# Substitutions in a minibinder against a bacterial dihydrodipicolinate synthase family protein

The binder covered a largely nonpolar surface of its target, a bacterial dihydrodipicolinate synthase family protein, where an extended loop lay beside a tyrosine-bearing helix. Every structure and binding outcome described here was computed, and none was measured.

Target sequence: MTMPDYPLPPEWVLRRLREGQVIPAHPLALTATHQLDERRQRALTRYYQAAGAGGVAVGVHTTQFSVRDAKHGLLKPVLQLAVETIGECDARTNRETVRIAGLCGTTGQAVKEADLARELRYHAGLLSLGALQDADDNQLIAHCEAVAREIPLVGFYLQPAAGGRLLEGMVSVGLQEGRGRGTRRRKGQSGRRCQARKSSTGSGRLMW

Starting binder, 79 residues: MDIDELESELLKLDEEGNIELEVEEDEDFLIVNIRFKLSPDIEVELQVFISKENKEKVAEKVKEFLENLKKLRDEYLED

The two are predicted to dock like this:
């Protein structure tokens, strides 16, 4: 059998994901002038690690658009700060925390973000498919494969038309496929759920 | 474990209706998306990937994490 030419996460990361880990989405702490509040951002990271998070997902869900605002260029600084802070916490506590980076946009954008996350030593990406709402199954598979060549993806997708390939350590969230599995969406919600309405913001509060 | 049973276990943590959850099923995994309001000012969103063989541990892990967030809030998030 020919194995796909995709990077794999470290073996301990695969084991942790299979065991089940609580992986919070990291909030975004901003000052009143919309700059990264580094002190509060580090405090949030330390808080989640101390609470026992098995991993942290950065730049995902409700923060995915805010960190990518071109006017502020926050994606790289936010990813760097989280990796640095997690590394410090893990060294102090002799623990290992899974680091997951959010990836989104068209294939070109998501590949670029995956490359950045790999350079910053993230273990895996969590790929949002929101930019591809009109894509058919083959287009979604090609998109995920292109991104997966840059960094392991959380989730994997078995597609019979794609040769039944299993991408170890990856689980795809392509739940619109109807693959004869008992796929179950959020109660009364479609597969386009991931953008929860943010609560109001205020200085010094966790917004998310 | 039945998906409905998992949902029931997780919702036992929610005395005030502060938890919304979605369980999605892949061929090999359950994917649990949890959104809960830790306090009036804090909402947390979790995603858990777990093999179908380890479902009992998911509820326990979520419970411990939520309890720790409440316990440690003032120490780590002072403002």
């Amino acid at each position: 059998m020919t194995m796909p030419d995709y990077p794999l996460p470290p073996e301990w990361v695969l084991r942790r994901l299979r065991e089940g880990q609580v992986i919070p989405a990291h909030p975004l702490a901003l000052t009143a002038t919309h700059q990264l509040d580094e002190r509060r951002q580090r405090a949030l990271t330390r808080y989640y690690q101390a609470a026992g998070a098995g991993g942290v997902a950065v730049g995902v869900h409700t923060t995915q658009f805010s960190v990518r605002d071109a006017k502020h260029g926050l994606l790289k600084p936010v990813l760097q700060l989280a990796v640095e802070t997690i590394g410090e916490c893990d060294a102090r506590t002799n623990r290992e925390t899974v680091r997951i980076a959010g990836l989104c946009g068209t294939t070109g954008q998501a590949v670029k973000e995956a490359d950045l996350a790999r350079e910053l030593r993230y273990h895996a990406g969590l790929l949002s498919l929101g930019a591809l709402q009109d894509a058919d199954d083959n287009q979604l598979i090609a998109h995920c494969e292109a991104v997966a060549r840059e960094i392991p993806l959380v989730g994997f997708y078995l597609q019979p038309a794609a040769g039944g390939r299993l991408l170890e350590g990856m689980v795809s969230v392509g739940l619109q496929e109807g693959r004869g599995r008992g796929t179950r969406r959020r109660k009364g919600q479609s597969g386009r759920r991931c953008q929860a309405r943010k609560s109001s913001t205020g200085s010094g509060r966790l917004m998310w | 474990m039945d998906i409905d049973e998992l949902e029931s276990e997780l919702l036992k943590l929610d005395e005030e209706g502060n938890i919304e959850l979605e369980v999605e099923e892949d061929e090999d995994f359950l994917i649990v998306n949890i959104r809960f309001k830790l306090s009036p000012d804090i909402e947390v969103e979790l995603q858990v990937f777990i093999s179908k063989e380890n479902k009992e541990k998911v509820a326990e892990k979520v419970k411990e994490f939520l309890e720790n967030l409440k316990k440690l809030r003032d120490e780590y998030l002072e403002d």

The binder's third strand made backbone hydrogen bonds with target Arg18, Ile23 and Ala25, while its second helix lay across target Tyr47, Ala50 and Ala51. Each round introduced substitutions into the baseline, the best binder up to that point, and was compared with it.

## The third strand and second helix

Round 1 tested V44F/R73W. Binder Val44 had grazed target Pro24 and Tyr48, and binder Arg73 had rested on target Tyr47. According to the prediction, the variant bound no differently from the baseline. Phe44 met target Tyr47 and Tyr48, and Trp73 met Tyr47 and Trp208, but the binder moved and its Glu45 lost target His61. The gains and losses may have cancelled.

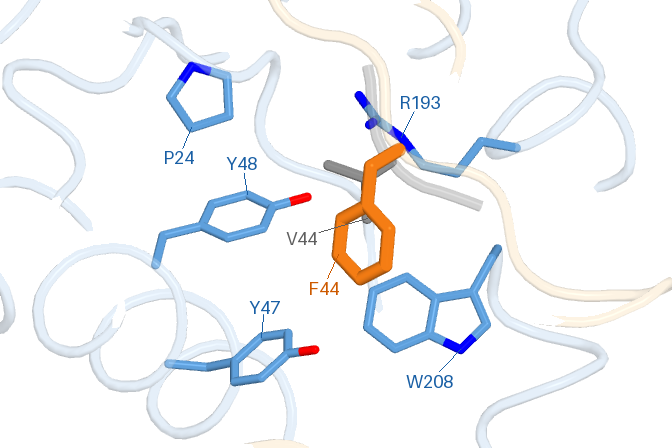
V44F near target Pro24, Tyr47 and Tyr48, with the old side chain gray, the new one orange and target residues blue. Each close-up shows one of several predicted models, with close polar atoms joined by dashes; the text goes by what most predictions agree on, which may be fewer bonds.

Round 2 introduced L72A at a helix residue that had lain against target Tyr47, Ala50 and Ala51. The predicted outcome was a loss of binding. Ala72 reached only Tyr47, and the displaced binder lost its contact with target His61. A methyl group was probably too short to cover the two target alanines.

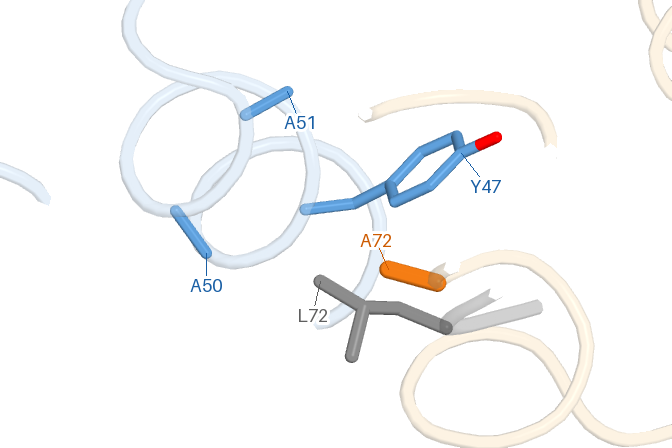
L72A with target Tyr47, Ala50 and Ala51.

Round 3 combined E43N/L46F. Binder Glu43 had no persistent contact, whereas binder Leu46 sat against target Val22 and Pro24. Carrying both, the binder was predicted to bind like the baseline. Asn43 brushed target Trp208, and Phe46 kept the leucine's partners, so the larger ring apparently added little.

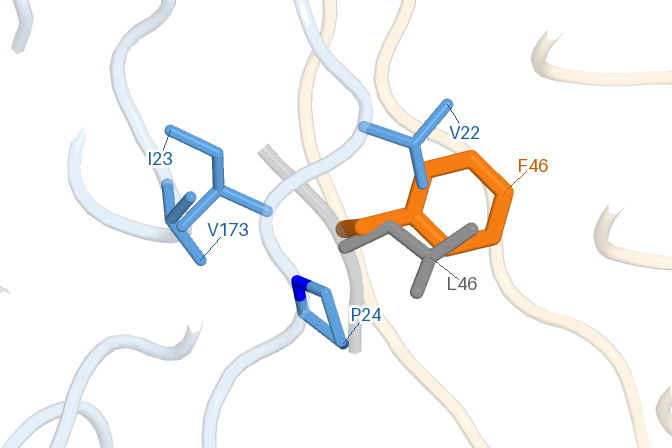
L46F with target Val22, Ile23 and Pro24.

Round 4 tested E45Y/F65E. Binder Glu45 had hydrogen-bonded to target His61 and, through its backbone, to Ala25. Binder Phe65 had covered target Val22, Pro24, Ala51, Gly52 and Ala53. According to the prediction, the variant bound far worse than the baseline. It could not be placed reliably on the target, leaving no new contacts to interpret. Burying a charge at the nonpolar Phe65 site was a plausible cause, although this pair could not establish it.

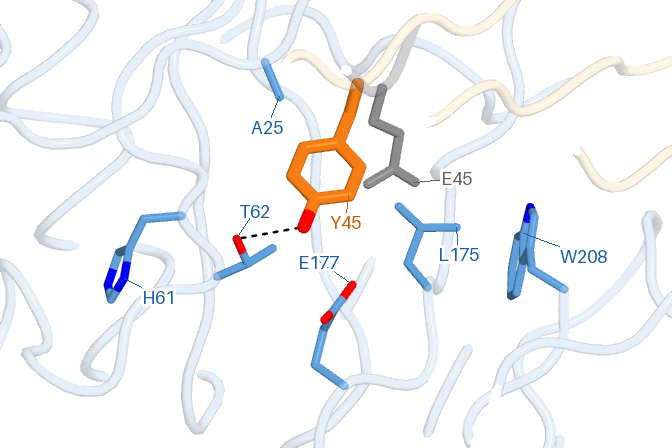
E45Y with target Ala25, His61 and Thr62.

Round 5 paired E24L/F65E, replacing the same phenylalanine and a binder glutamate that had lightly touched target Val173 and Arg184. The computed outcome was a large loss of binding, again without a dependable placement. F65E was common to both rounds, which strengthened the inference that this site between the target's loop and helix needed a nonpolar group.

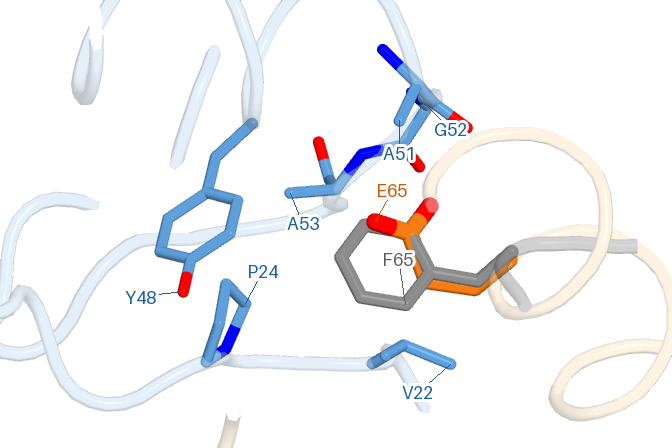
F65E, superposed on the earlier design's pose, with target Val22, Pro24, Ala51 and Ala53.

Round 6 tested I3E/L72W. Binder Ile3 had no regular target partner, and binder Leu72 spanned target Tyr47, Ala50 and Ala51. Carrying the pair, the binder was expected to bind worse than the baseline. Glu3 also found no partner, and Trp72 only skimmed Tyr47 in an altered pose. Together with L72A, this suggested a site that needed a close fit, though I3E may have contributed.

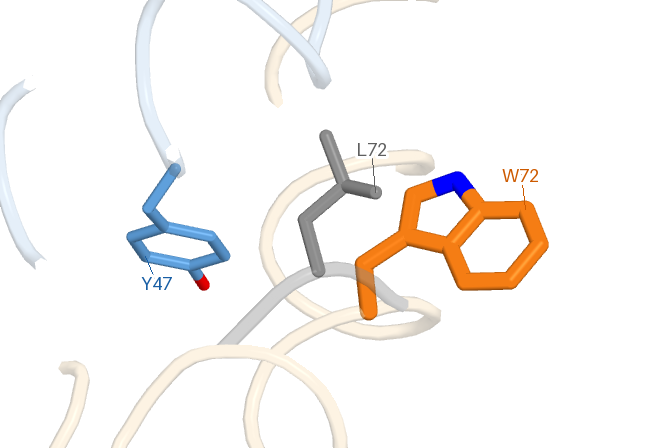
L72W beside target Tyr47, with the old binder superposed on the new pose.

Round 7 combined I3V/L46A, again replacing binder Ile3, which lacked a partner, and binder Leu46, which met target Val22 and Pro24. According to the prediction, the variant bound better, and it became the baseline. Val3 remained without a partner and Ala46 retained only Pro24, so added contacts did not explain the gain. A smaller side chain may have let the strand settle differently, but neither substitution was tested alone.

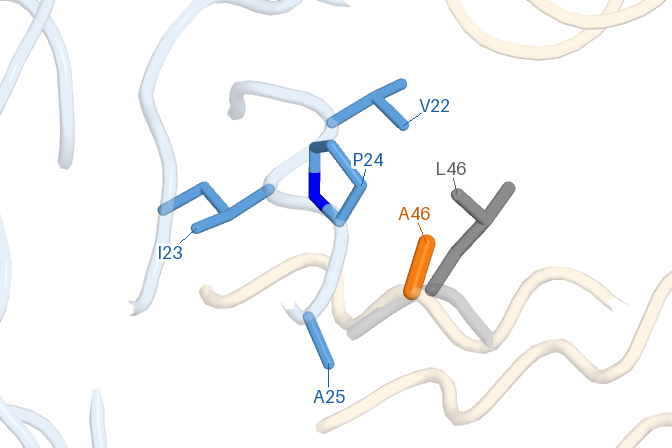
L46A with target Val22, Pro24 and Ala25.

Round 8 introduced V58P/L72I into the second helix, where Val58 had contacted target Gly20 and Leu72 now met target Tyr47 and Ala50. The modelled outcome was a loss of binding. Ile72 kept both partners and added Ala51, but Pro58 lost its contact, and binder Val48 and Ile50 also left target Gly20. Proline cannot donate a backbone hydrogen bond and may have distorted the helix. The branched isoleucine may also have suited it less well than leucine.

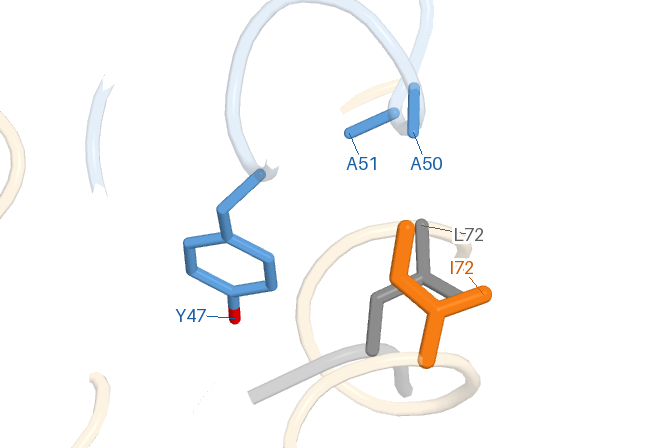
L72I with target Tyr47, Ala50 and Ala51.

## The sheet and adjoining loops

Round 9 tested F49M/E78A. Binder Phe49 had lain against target Ile23 and Val154, and binder Glu78 had grazed target Arg39. Carrying both, the binder was predicted to bind like the baseline. Met49 made light contacts with target Leu17, Gly20 and Gly155, and Ala78 had no lasting contact. Neither the ring nor the acid appeared essential.

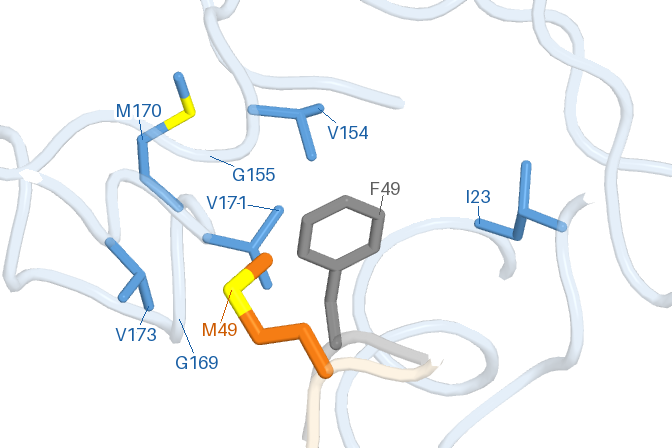
F49M with target Ile23, Val154 and Gly155.

Round 10 paired E7Q/D26N. Binder Glu7 had no stable partner, and binder Asp26 had skimmed target Tyr157 and Gly182. According to the prediction, the variant bound no differently from the baseline. Gln7 brushed target Gln189, and Asn26 brushed target Glu168 and Thr183. Exchanging acids for amides probably mattered little at such marginal contacts.

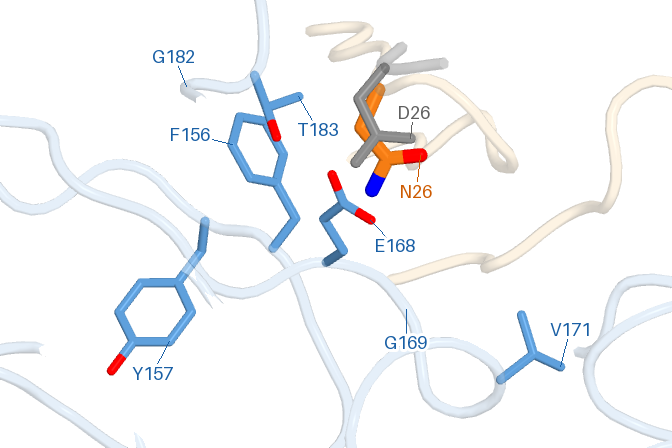
D26N with target Tyr157, Glu168, Gly182 and Thr183.

Round 11 introduced L38F in the second strand, where the leucine had rested against target Tyr47. The predicted outcome was weaker binding. Phe38 still met Tyr47, but the binder shifted, its Glu45 lost the hydrogen bond to target His61, and its Val48 left target Gly20 and Gln21. The bulkier ring may have pushed the neighboring strand out of position.

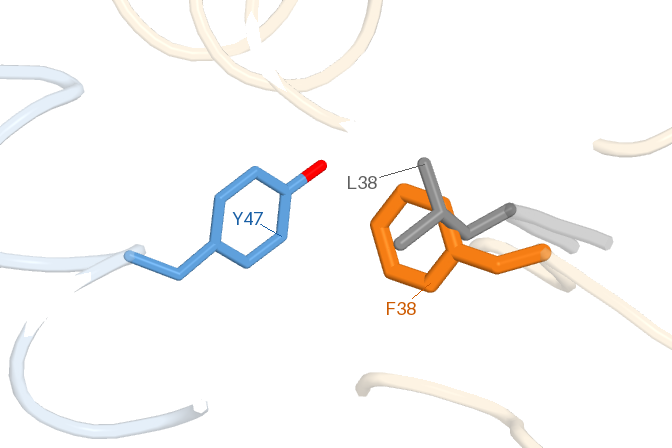
L38F beside target Tyr47, with the old binder superposed on the new pose.

Round 12 tested F49D, replacing the binder ring that met target Ile23 and Val154. Carrying it, the binder was predicted to bind worse than the baseline. Asp49 contacted target Val171 instead, while binder Val48 and Ile50 lost target Gly20. Because methionine had been tolerated, a short, charged side chain in nonpolar surroundings was a likelier cause than loss of the ring.

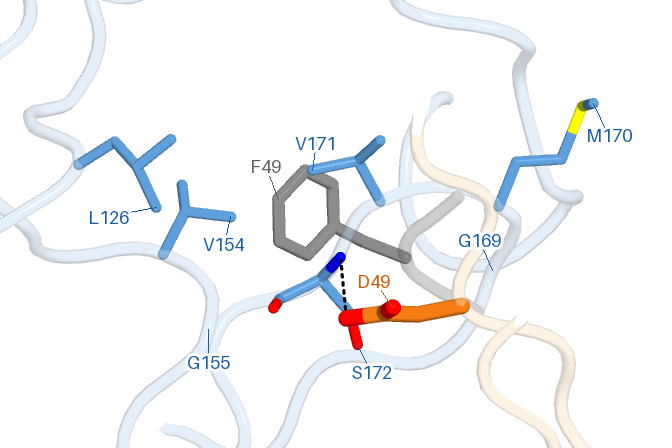
F49D with target Val154, Gly155 and Val171.

## The first strand and the target's basic segment

Round 13 introduced I19L at a first-strand residue with no consistent target contact. According to the prediction, the variant bound better, and it replaced the baseline. The pose changed, but Leu19 had no consistent contact either, so the contacts left the gain unexplained. An effect on the binder's own packing was possible.

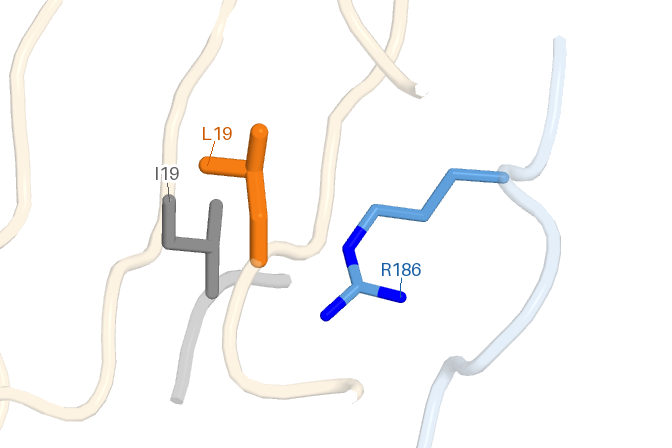
I19L with target Arg186.

Round 14 combined E7Q/E22H. Binder Glu7 now grazed target Arg185, and binder Glu22 formed a salt bridge with it. The computed outcome was no real change in binding. Gln7 and His22 made only glancing contacts around target Arg186, while binder Phe49 and Leu72 regained target Ile23 and Ala51, respectively. The salt bridge was either weak or offset by these contacts.

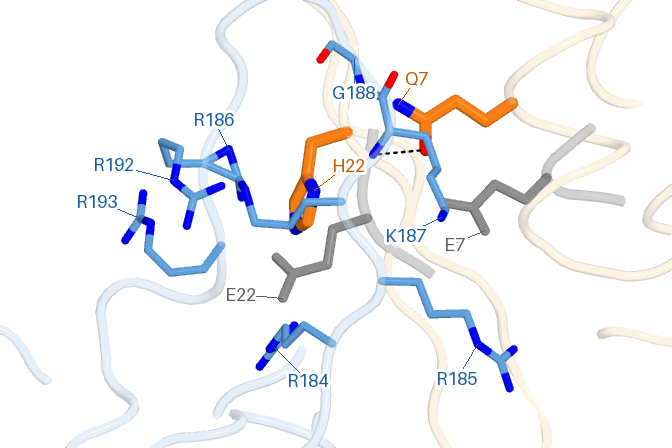
E7Q/E22H with target Arg185, Arg186, Lys187 and Gly188.

Round 15 tested L21V/S51E. Binder Leu21 lacked a regular partner, and binder Ser51 by then only skimmed target Arg18. Carrying both, the binder was predicted to bind better and became the baseline. Val21 formed a backbone hydrogen bond with target Gly188, while Glu51 made a backbone hydrogen bond and a salt bridge with Arg18. The binder's first helix also gained contacts with target Arg186, Gln189 and Ser190. Valine's preference for strands and glutamate's complementary charge could each have helped, but their effects were not separated.

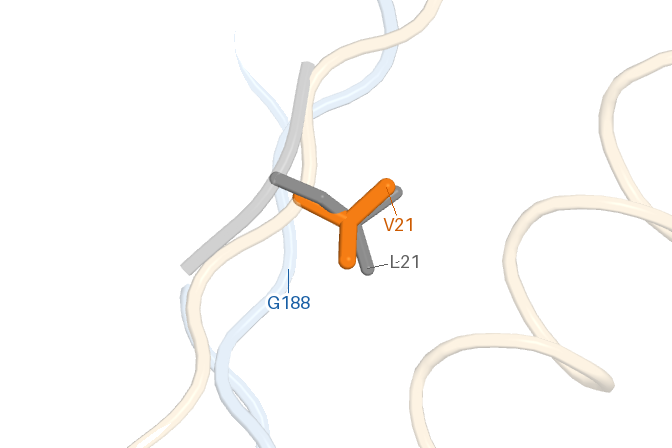
L21V beside target Gly188, with the old binder superposed on the new pose.

## Polar contacts along both sheet edges

Round 16 paired Q47F/F49Q. Binder Gln47 had bonded to the backbone of target Ile23 and touched Trp208, while binder Phe49 only brushed target Leu17, Gly20, Gln21 and Gly155. According to the prediction, the variant bound no differently from the baseline. Phe47 kept the backbone bond and leaned on Ile23, and Gln49 met target Val171 and hydrogen-bonded to the Ser172 backbone. Some contacts with target Arg185 and Ser190 were lost. Position 49 thus seemed to accept a neutral polar group, at least alongside Phe47.

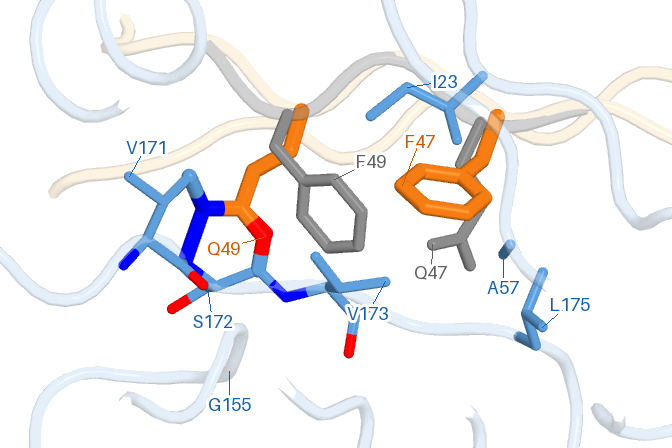
Q47F/F49Q with target Ile23, Val171 and Ser172.

Round 17 tested D4N/E24K. Binder Asp4 and Glu24 had formed salt bridges with target Arg186 and Arg185, respectively. The predicted outcome was essentially unchanged binding. Neither new residue held a contact, and binder Glu7 and Leu11 also lost contacts in this region. These salt bridges evidently contributed little, perhaps because water competed for the charges.

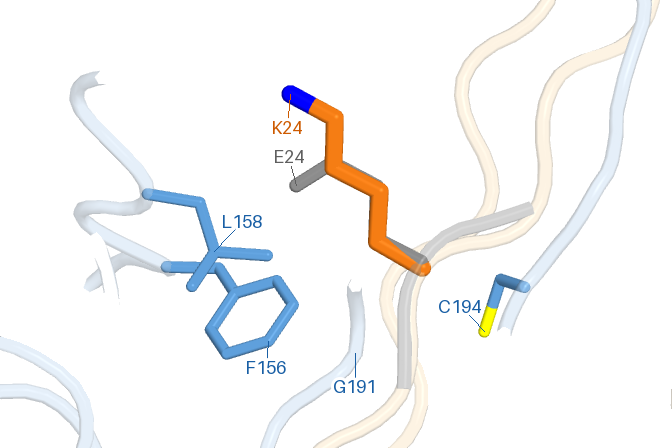
E24K with target Phe156, Leu158, Gly191 and Cys194, with the old binder superposed on the new pose.

Round 18 combined E45Y/D79E. Binder Glu45 had bonded to target His61 and the Ala25 backbone, and binder Asp79 had grazed target Arg40. Carrying both, the binder was expected to bind like the baseline. Tyr45 kept the backbone bond and lay against Ala25 and His61 without the hydrogen bond to the histidine, while Glu79 brushed target Arg39. This tolerance, although in a different background, further implicated F65E in round 4.

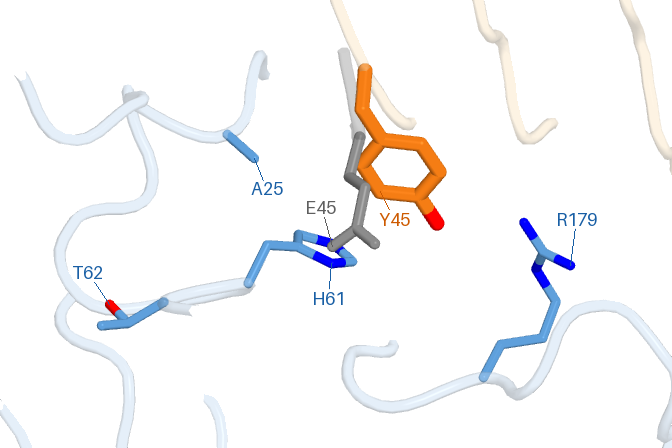
E45Y with target Ala25, His61 and Thr62.

## The resulting interface

The best design was the round 15 variant, which carried I3V/I19L/L21V/L46A/S51E. It was predicted to bind far better than the starting binder, with a confidently modelled interface.

Final binder: MDVDELESELLKLDEEGNLEVEVEEDEDFLIVNIRFKLSPDIEVEAQVFIEKENKEKVAEKVKEFLENLKKLRDEYLED

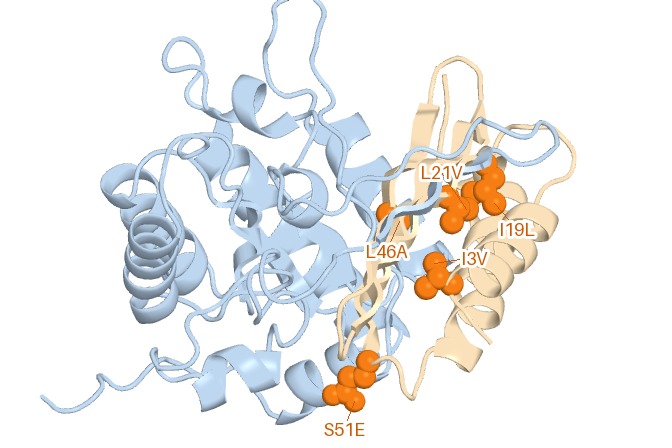
The final complex, with the target pale blue, the binder pale orange and the side chains that differ from the start as orange spheres.

The predictions favored a binder that engaged the target's backbone with two strands. The third strand bonded to target Arg18, Ile23 and Ala25, and the first paired with target Arg184, Arg186, Gly188 and Ser190. Among side chains, they favored a large nonpolar group at binder position 65, phenylalanine here, over target Val22, Pro24, Ala51 and Ala53, with leucines at binder positions 38 and 72 against target Tyr47. Binder Leu19 helped without an evident side-chain contact. Ala46 with Val3, and Val21 with an acidic Glu51 facing target Arg18, were favored as pairs.

The changes to avoid, on these predictions, were a charge at binder position 65, aspartate at 49, phenylalanine at 38 and alanine at 72. Tryptophan or isoleucine at 72 and proline at 58 were also suspect, though tested only in pairs. Salt bridges to target Arg185 and Arg186 appeared dispensable, suggesting that this target depended more on backbone pairing and a well-fitted nonpolar core than on charges at the rim.